# Design review: a nanobody against BolA-like protein 3

The binder covers a patch where a helix runs beside an edge of strand and loop. The patch is rich in lysines, with a few acidic residues and a small greasy area between them. The target is BolA-like protein 3 from an unclassified Panagrolaimus, and the chain shown may be one domain of it. The binder is a nanobody. Structures and outcomes alike are computed, not measured: a model predicts each complex, and the predicted interface is scored.

Target: MLSLIHKSLFQIRQCSTKALSEDEKAIAKKLLEKFPNAKHINAEDISGGCGTMYRIQIETPEFSGKLKVQQHKMVTDCLQDDIKKWHGLVIETVNPKP

Starting design: QVQLQESGGGLVQAGGSLRLSCTASGRTFSTLTMGWFRQAPGKDREFVAAILWDGRILDNAGSVKGRFTISRDNAKNTVYLQMNSLKPEDTAVYYCAASRVIVRYRPEYYNYWGQGTQVTVSS

Predicted complex (target, then binder):
Amino acid sequence: MLSLIHKSLFQIRQCSTKALSEDEKAIAKKLLEKFPNAKHINAEDISGGCGTMYRIQIETPEFSGKLKVQQHKMVTDCLQDDIKKWHGLVIETVNPKP
Amino acid sequence: QVQLQESGGGLVQAGGSLRLSCTASGRTFSTLTMGWFRQAPGKDREFVAAILWDGRILDNAGSVKGRFTISRDNAKNTVYLQMNSLKPEDTAVYYCAASRVIVRYRPEYYNYWGQGTQVTVSS
Repeated sequence: MLSLIHKSLFQIRQCSTKALSEDEKAIAKKLLEKFPNAKHINAEDISGGCGTMYRIQIETPEFSGKLKVQQHKMVTDCLQDDIKKWHGLVIETVNPKP
Repeated sequence: QVQLQESGGGLVQAGGSLRLSCTASGRTFSTLTMGWFRQAPGKDREFVAAILWDGRILDNAGSVKGRFTISRDNAKNTVYLQMNSLKPEDTAVYYCAASRVIVRYRPEYYNYWGQGTQVTVSS
């Protein structure tokens, strides 16, 4: 019980304390609409608030049985119009855990 | 950061109803995914329900589907769990949890946890 709480506290110290922006929430919701069974989605503006560089983290069963490049393509296809406006993108896809 | 406080637990007869509340401190509640978990003595923590910051229900555990309803009121920084048709097996400590990301049931993605409130369902 306490180990999960301790991990969360350590993650908090390493994670951004900034509330999600409206843009970050919009990107995360777009991913959720495309991947409604996603177990976890995070969209983070890593451009210091300029909205031009994003880190995307997503774990979804739709990635099962696919290569990393295929998983990344599924994400970039979903966000293709948004990516046109960005200077950079970091994609971290996670295979579903058993 | 975010501090969570549950309330509304207690003793209830089987077939009865109970509403849990969880109030969040801070100004970020409207950006958080909220979830309810429970833990019976000697058992692993079990996911109950999750709700996105805009009110979309993300998931309900199969064991409580149709009986428990998660909801939220962002103006009051509060998430609720309405528990109907309670059974003795619902007896547990109920925990409110919050995440800065979209997450359904994986506890490792919930960043903040309350202290828990006891729910006891007698036969």

Numbering is sequential along each chain, not an antibody scheme. On the target, the helix offers Glu24, Lys25, Ala28, Lys29 and Leu32; the strands offer Lys39, His40, Ile41, Asn42 and Glu59; loops add Pro36, Asn37, Ala38 and Lys97. The binder reaches them mostly through its third loop (CDR3), with help from the first two. The starting design is the first working design, and each variant is compared with the working design of its moment.

## 1. Asp54 to Asn

Binder Asp54, in CDR2, forms a salt bridge with target Lys29. The edit keeps the side chain's size almost unchanged but removes its negative charge.

The variant is expected to be a weaker binder, so the working design stays as it was. The model does not place Asn54 with any certainty. The likely reason is the lost charge: a neutral amide cannot pair with a lysine as an acid does.

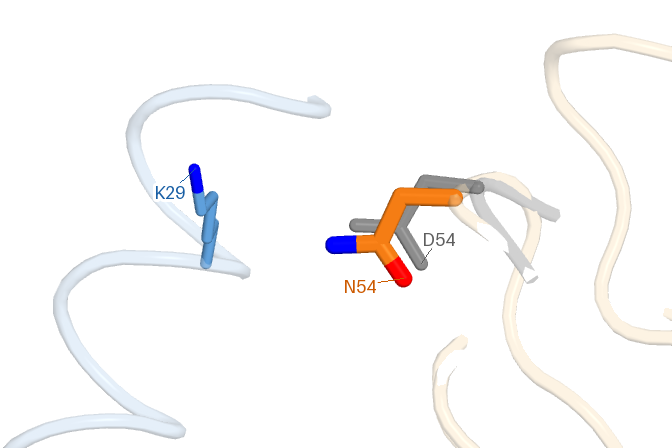
Binder Asp54 (gray) changed to Asn (orange), beside target Lys29 (blue). Here and below, any dashes link polar atoms that lie close in one sampled model; the description keeps to bonds found in a majority of the models.

## 2. Arg100 to His

Arg100 sits in CDR3, where it makes only glancing contact with target Ser16 and Leu20. The edit exchanges a long, charged side chain for a shorter ring.

This variant scores below the working design, which is kept. His100 has no reliably predicted position, and contacts this slight do not explain the drop.

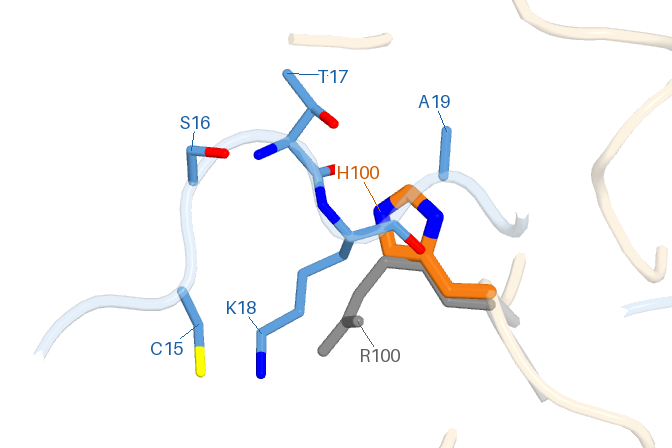
Binder Arg100 changed to His, near target residues Cys15 to Ala19.

## 3. Phe29 to Asp and Arg56 to Gln

Phe29, in CDR1, has no steady contact with the target. Arg56, in CDR2, packs against target Leu32 but places its positive charge close to Lys29.

Predicted affinity is higher, and the pair of edits enters the working design. Gln56 now hydrogen-bonds to Lys29, and Asp29 rests against target Ala19. Nearby, binder Leu32 gains contact with target Leu20 and Lys25, and Leu52 with Lys29, while Trp53 lets go of Leu20. Relief from the repulsion between Arg56 and Lys29 probably helps, but the two edits are not separated.

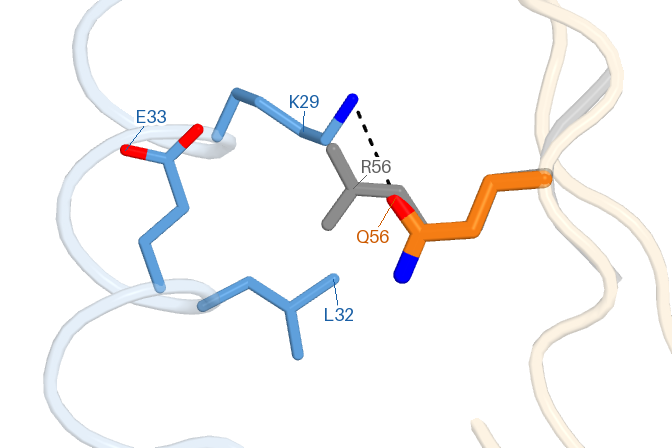
Binder Arg56 changed to Gln, near target Lys29, Leu32 and Glu33.

## 4. Val101 to Asn

Val101, in CDR3, packs on target Asn42. The edit puts a polar side chain of similar size against this polar stretch of strand.

The variant scores far above the working design and replaces it. Asn101 hydrogen-bonds to target His40 and packs on His40, Ile41 and Asn42. Arg100 also gains hydrogen bonds, to Asn42 and to the backbone of Ala43, and Arg27 packs on Lys18. Asn probably suits the site because it can hydrogen-bond where valine's side chain cannot.

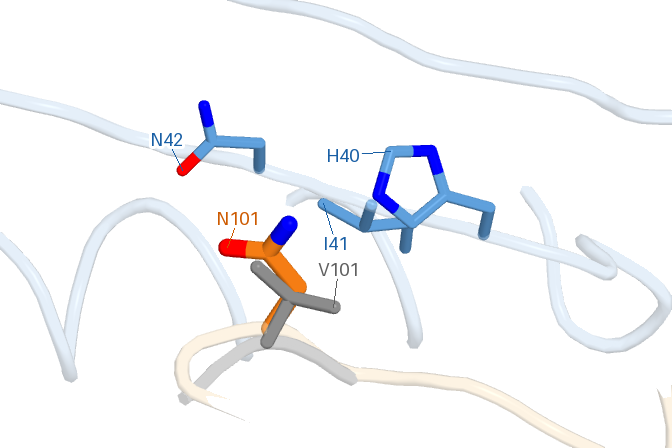
Binder Val101 changed to Asn, against target His40, Ile41 and Asn42.

## 5. Ile102 to Tyr and Arg104 to Asp

Ile102 packs on target Ala28 and Leu32, and its backbone hydrogen-bonds with that of Ile41. The Arg104 side chain hydrogen-bonds to the backbone of Pro36 and Ala38, its own backbone pairs with Lys39, and it also packs on Lys39.

With both edits in place, the variant is expected to be a much weaker binder and is not carried forward. The binder shifts on the target. Tyr102 packs on Asn42 instead, Asp104 hydrogen-bonds to His40, and Val103 takes over the backbone pairing with Ile41. A bulky ring probably does not fit where Ile102 sat, though the loss of Arg104 may matter as much.

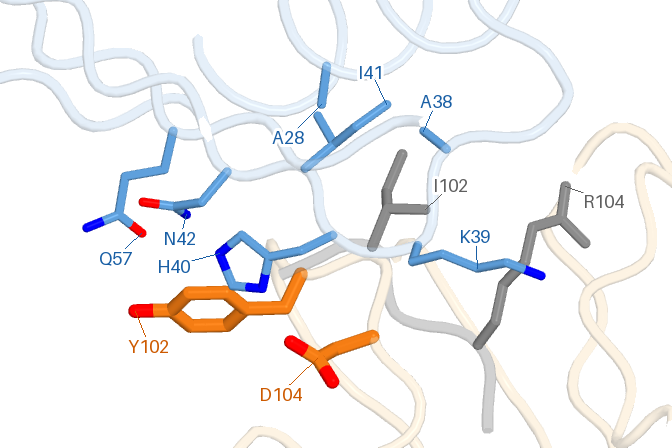
Binder Ile102 changed to Tyr and Arg104 to Asp, near target Ala28, Gln57 and the stretch from Ala38 to Asn42.

## 6. Ile102 to Val

Here the same isoleucine, packed on Ala28 and Leu32, is shortened by a single carbon while staying greasy.

Predicted affinity is lower, and Ile102 stays. Val102 still reaches target Leu32 and Ile41 and keeps the backbone hydrogen bond, but it no longer packs on Ala28. The smaller side chain probably fills the greasy spot less well.

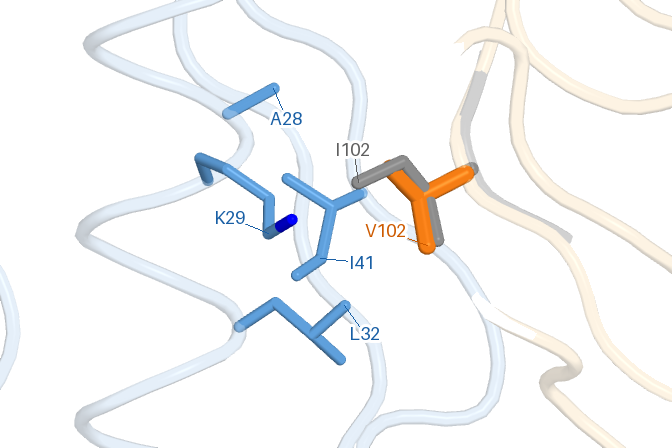
Binder Ile102 changed to Val, near target Ala28, Lys29, Leu32 and Ile41.

## 7. Arg100 to His

This edit returns in a new setting. Arg100 now forms a salt bridge with target Glu24, hydrogen-bonds to Asn42 and to the backbone of Ala43, and packs on Leu20 and Glu44.

The variant scores far below the working design, which remains in place. His100 merely grazes Asn42, and the contacts of Arg27 and Asp29 with the target disappear too. The shorter histidine, usually neutral, probably cannot replace arginine's reach and charge.

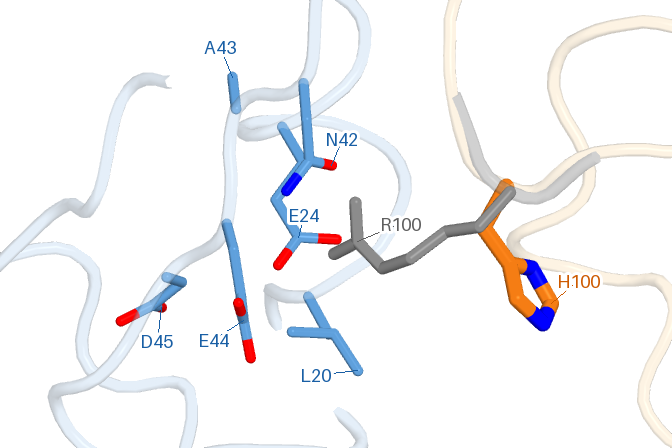
Binder Arg100 changed to His, near target Leu20, Glu24, Asn42, Ala43, Glu44 and Asp45.

## 8. Arg27 to Tyr and Arg104 to Ile

Arg27, in CDR1, packs on target Lys18. Arg104 holds the backbone of Pro36 and Ala38 through its side chain, and also packs on Lys39.

A much weaker binder is expected from this pair, and neither edit is kept. Tyr27 finds no steady partner, and Ile104 only brushes Lys39. Asp29 also loses its contacts with the target. A greasy side chain cannot make arginine's hydrogen bonds, which probably accounts for part of the loss; the share due to Tyr27 is unknown.

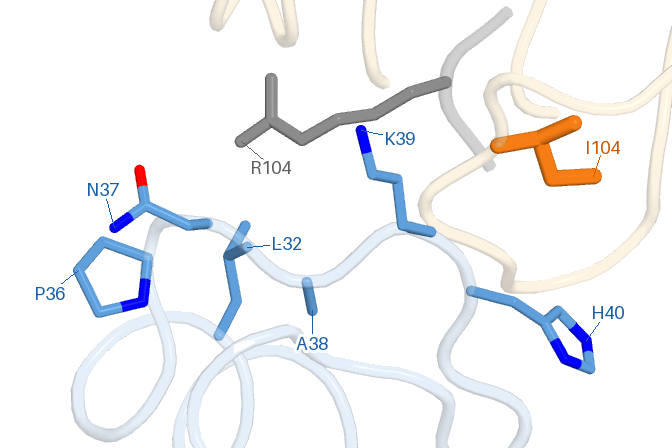
Binder Arg104 changed to Ile, near target Leu32 and the stretch from Pro36 to His40.

## 9. Leu32 to Met and Tyr105 to Asp

Binder Leu32, in CDR1, packs on target Leu20 and Lys25. Tyr105, in CDR3, lies against target Lys39.

The variant scores above the working design, and both edits are carried forward. Asp105 forms a salt bridge with Lys39, while Met32 makes no steady contact. The new pairing of opposite charges is the likelier source of the gain, though the edits came together.

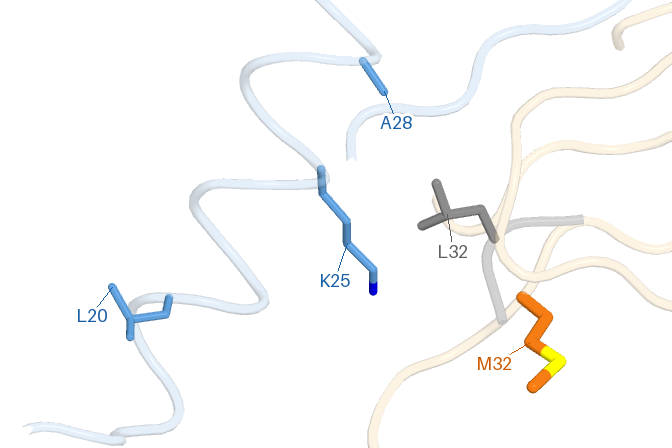
Binder Leu32 changed to Met, near target Leu20, Lys25 and Ala28.

## 10. Asp54 to Asn and Glu108 to Arg

Asp54 still pairs with target Lys29, and Glu108, in CDR3, forms a salt bridge with target Lys97. One edit neutralizes an acid; the other reverses a charge.

Predicted affinity is much lower, and both acids stay. Neither new side chain is placed with confidence. Arg108 probably repels Lys97, while Asp54 to Asn was already unfavorable alone in the starting design.

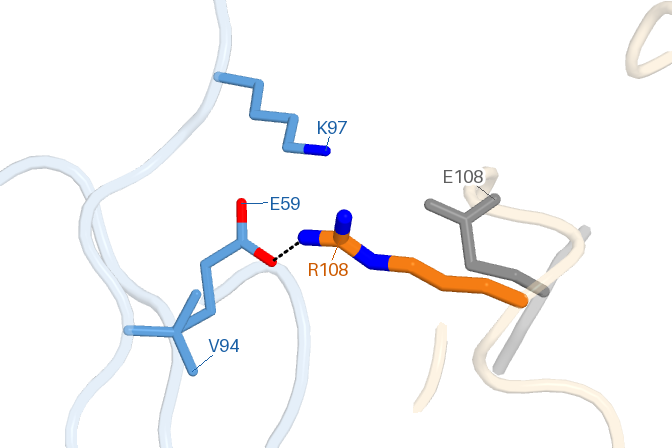
Binder Glu108 changed to Arg, near target Glu59, Val94 and Lys97.

## 11. Leu58 to Ser and Val103 to Ala

Leu58, in CDR2, just touches target Leu32. Val103, in CDR3, does little more with Lys39 and His40. Both edits trim greasy side chains.

The trimmed variant is expected to be a weaker binder, and the working design is unchanged. Ser58 has no steady contact, and Ala103 keeps only a faint one with Lys39. Such small losses do not clearly explain the result.

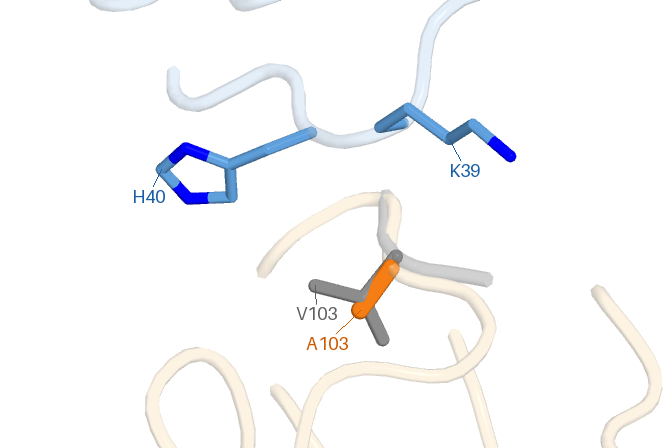
Binder Val103 changed to Ala, near target Lys39 and His40.

## 12. Val103 to Pro

Val103 is edited alone this time, from the same light contact with Lys39 and His40.

The variant scores far below the working design, so valine stays. Pro103 touches the same two residues just as lightly, while neighboring Asn101 stops packing on His40. The contacts leave most of this large drop unexplained.

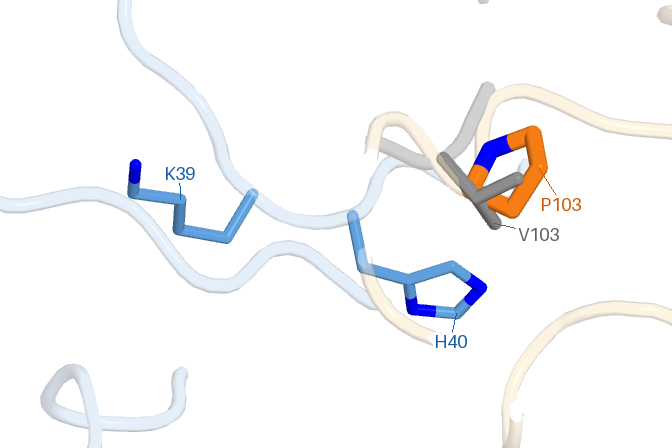
Binder Val103 changed to Pro, near target Lys39 and His40.

## 13. Arg104 to Leu and Asp105 to Tyr

The Arg104 side chain hydrogen-bonds to the backbone of Pro36, and its backbone pairs with Lys39. Asp105 forms its salt bridge with Lys39; the edit here restores the starting tyrosine.

Together these edits give a much lower predicted affinity, and neither is adopted. Leu104 only skims Lys39 and His40. Tyr105 packs on Lys39, and Asn101 loses its hydrogen bond to His40. Losing both arginine's polar grip and aspartate's charge probably hurts, in unknown proportions.

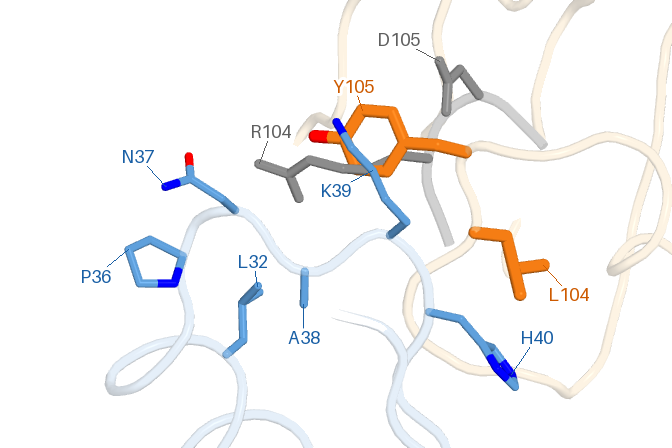
Binder Arg104 changed to Leu and Asp105 to Tyr, near target Leu32 and the stretch from Pro36 to His40.

## 14. Asp105 to Glu and Tyr109 to Ser

Asp105 pairs with target Lys39. Tyr109, also in CDR3, packs on His40 and hydrogen-bonds to Glu59.

The variant scores below the working design, which holds. Glu105 keeps the salt bridge, but Ser109 barely meets His40 and loses Glu59. The small serine, without an aromatic ring, is the likelier weakness, though the longer acid is not cleared.

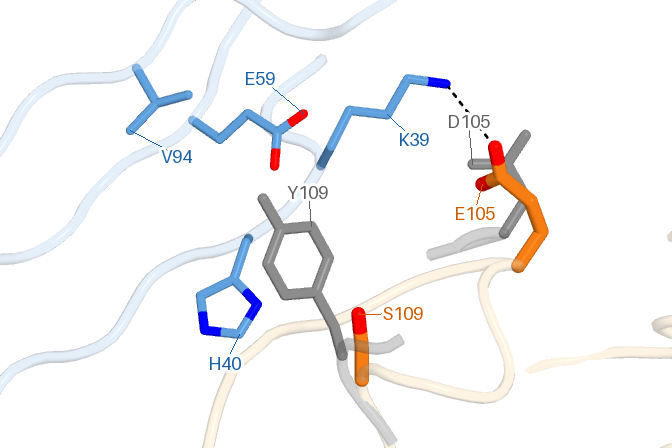
Binder Tyr109 changed to Ser and Asp105 to Glu, near target Lys39, His40, Glu59 and Val94.

## 15. Ile102 to Met

Ile102 packs on target Ala28, Leu32 and Ile41. Methionine is also greasy, but longer and unbranched.

This is expected to be a much weaker binder, and Ile102 remains. Met102 keeps the backbone hydrogen bond and spreads over Leu32, Ala38, His40 and Ile41, but leaves Ala28. The different shape may fit less well, yet the contacts alone would not predict so large a drop.

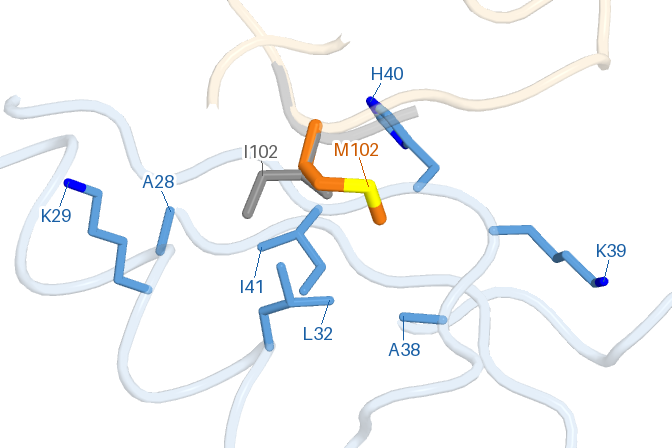
Binder Ile102 changed to Met, near target Ala28, Lys29, Leu32, Ala38, Lys39, His40 and Ile41.

## 16. Asp54 to Gly and Glu108 to Leu

The two acids again pair with Lys29 and Lys97. The edits remove one side chain entirely and make the other greasy.

The variant scores far below the working design and is set aside. Neither new residue has a steady contact, and Gln56 also loses its hydrogen bond to Lys29. Two lost charge pairs are the probable cause, though their shares cannot be told apart.

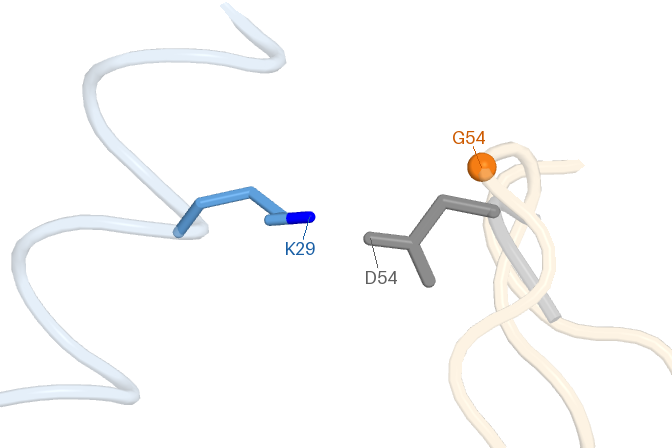
Binder Asp54 changed to Gly, near target Lys29.

## The overall best

The best design is the one reached with Leu32 to Met and Tyr105 to Asp. It also carries Phe29 to Asp, Arg56 to Gln and Val101 to Asn, and is predicted to bind far more strongly than the starting design.

Final design: QVQLQESGGGLVQAGGSLRLSCTASGRTDSTMTMGWFRQAPGKDREFVAAILWDGQILDNAGSVKGRFTISRDNAKNTVYLQMNSLKPEDTAVYYCAASRNIVRDRPEYYNYWGQGTQVTVSS

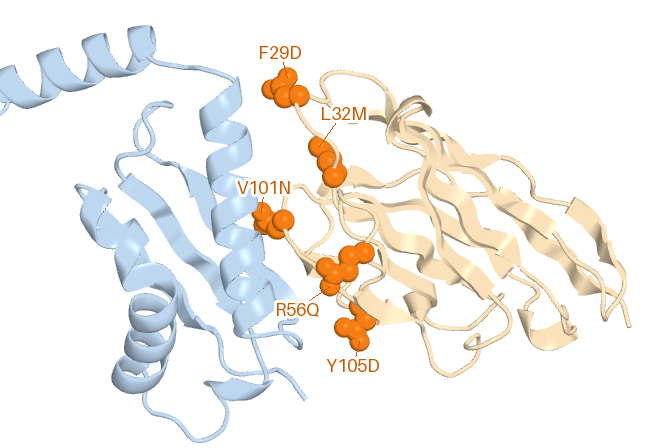
The whole final complex, with the target in pale blue, the binder in pale orange and the side chains that differ from the start as orange spheres.

## What this target wants from a binder

The predictions favor acids facing the target's lysines. Asp54 opposite Lys29 has the clearest support, since its loss hurts even alone. Asp105 opposite Lys39 and Glu108 opposite Lys97 fit the same pattern, but were only edited in pairs. Positive charge near these lysines is best avoided, as Arg56 and Arg108 suggest, also from paired edits.

Arginine suits two other places. At position 100 it reaches Glu24, and histidine does worse there both times. At position 104 it holds the loop backbone near Pro36; Asp, Ile and Leu all accompany large losses, though never alone. Arg106, which pairs with Glu59, is untested.

Between these charges, position 102 wants isoleucine, as both shorter valine and longer methionine do worse. Position 101 favors asparagine against the polar strand. Valine is the safer choice at 103, although the contacts do not say why. Tyr109 appears useful against His40 and Glu59, with the doubt that its only edit came with another.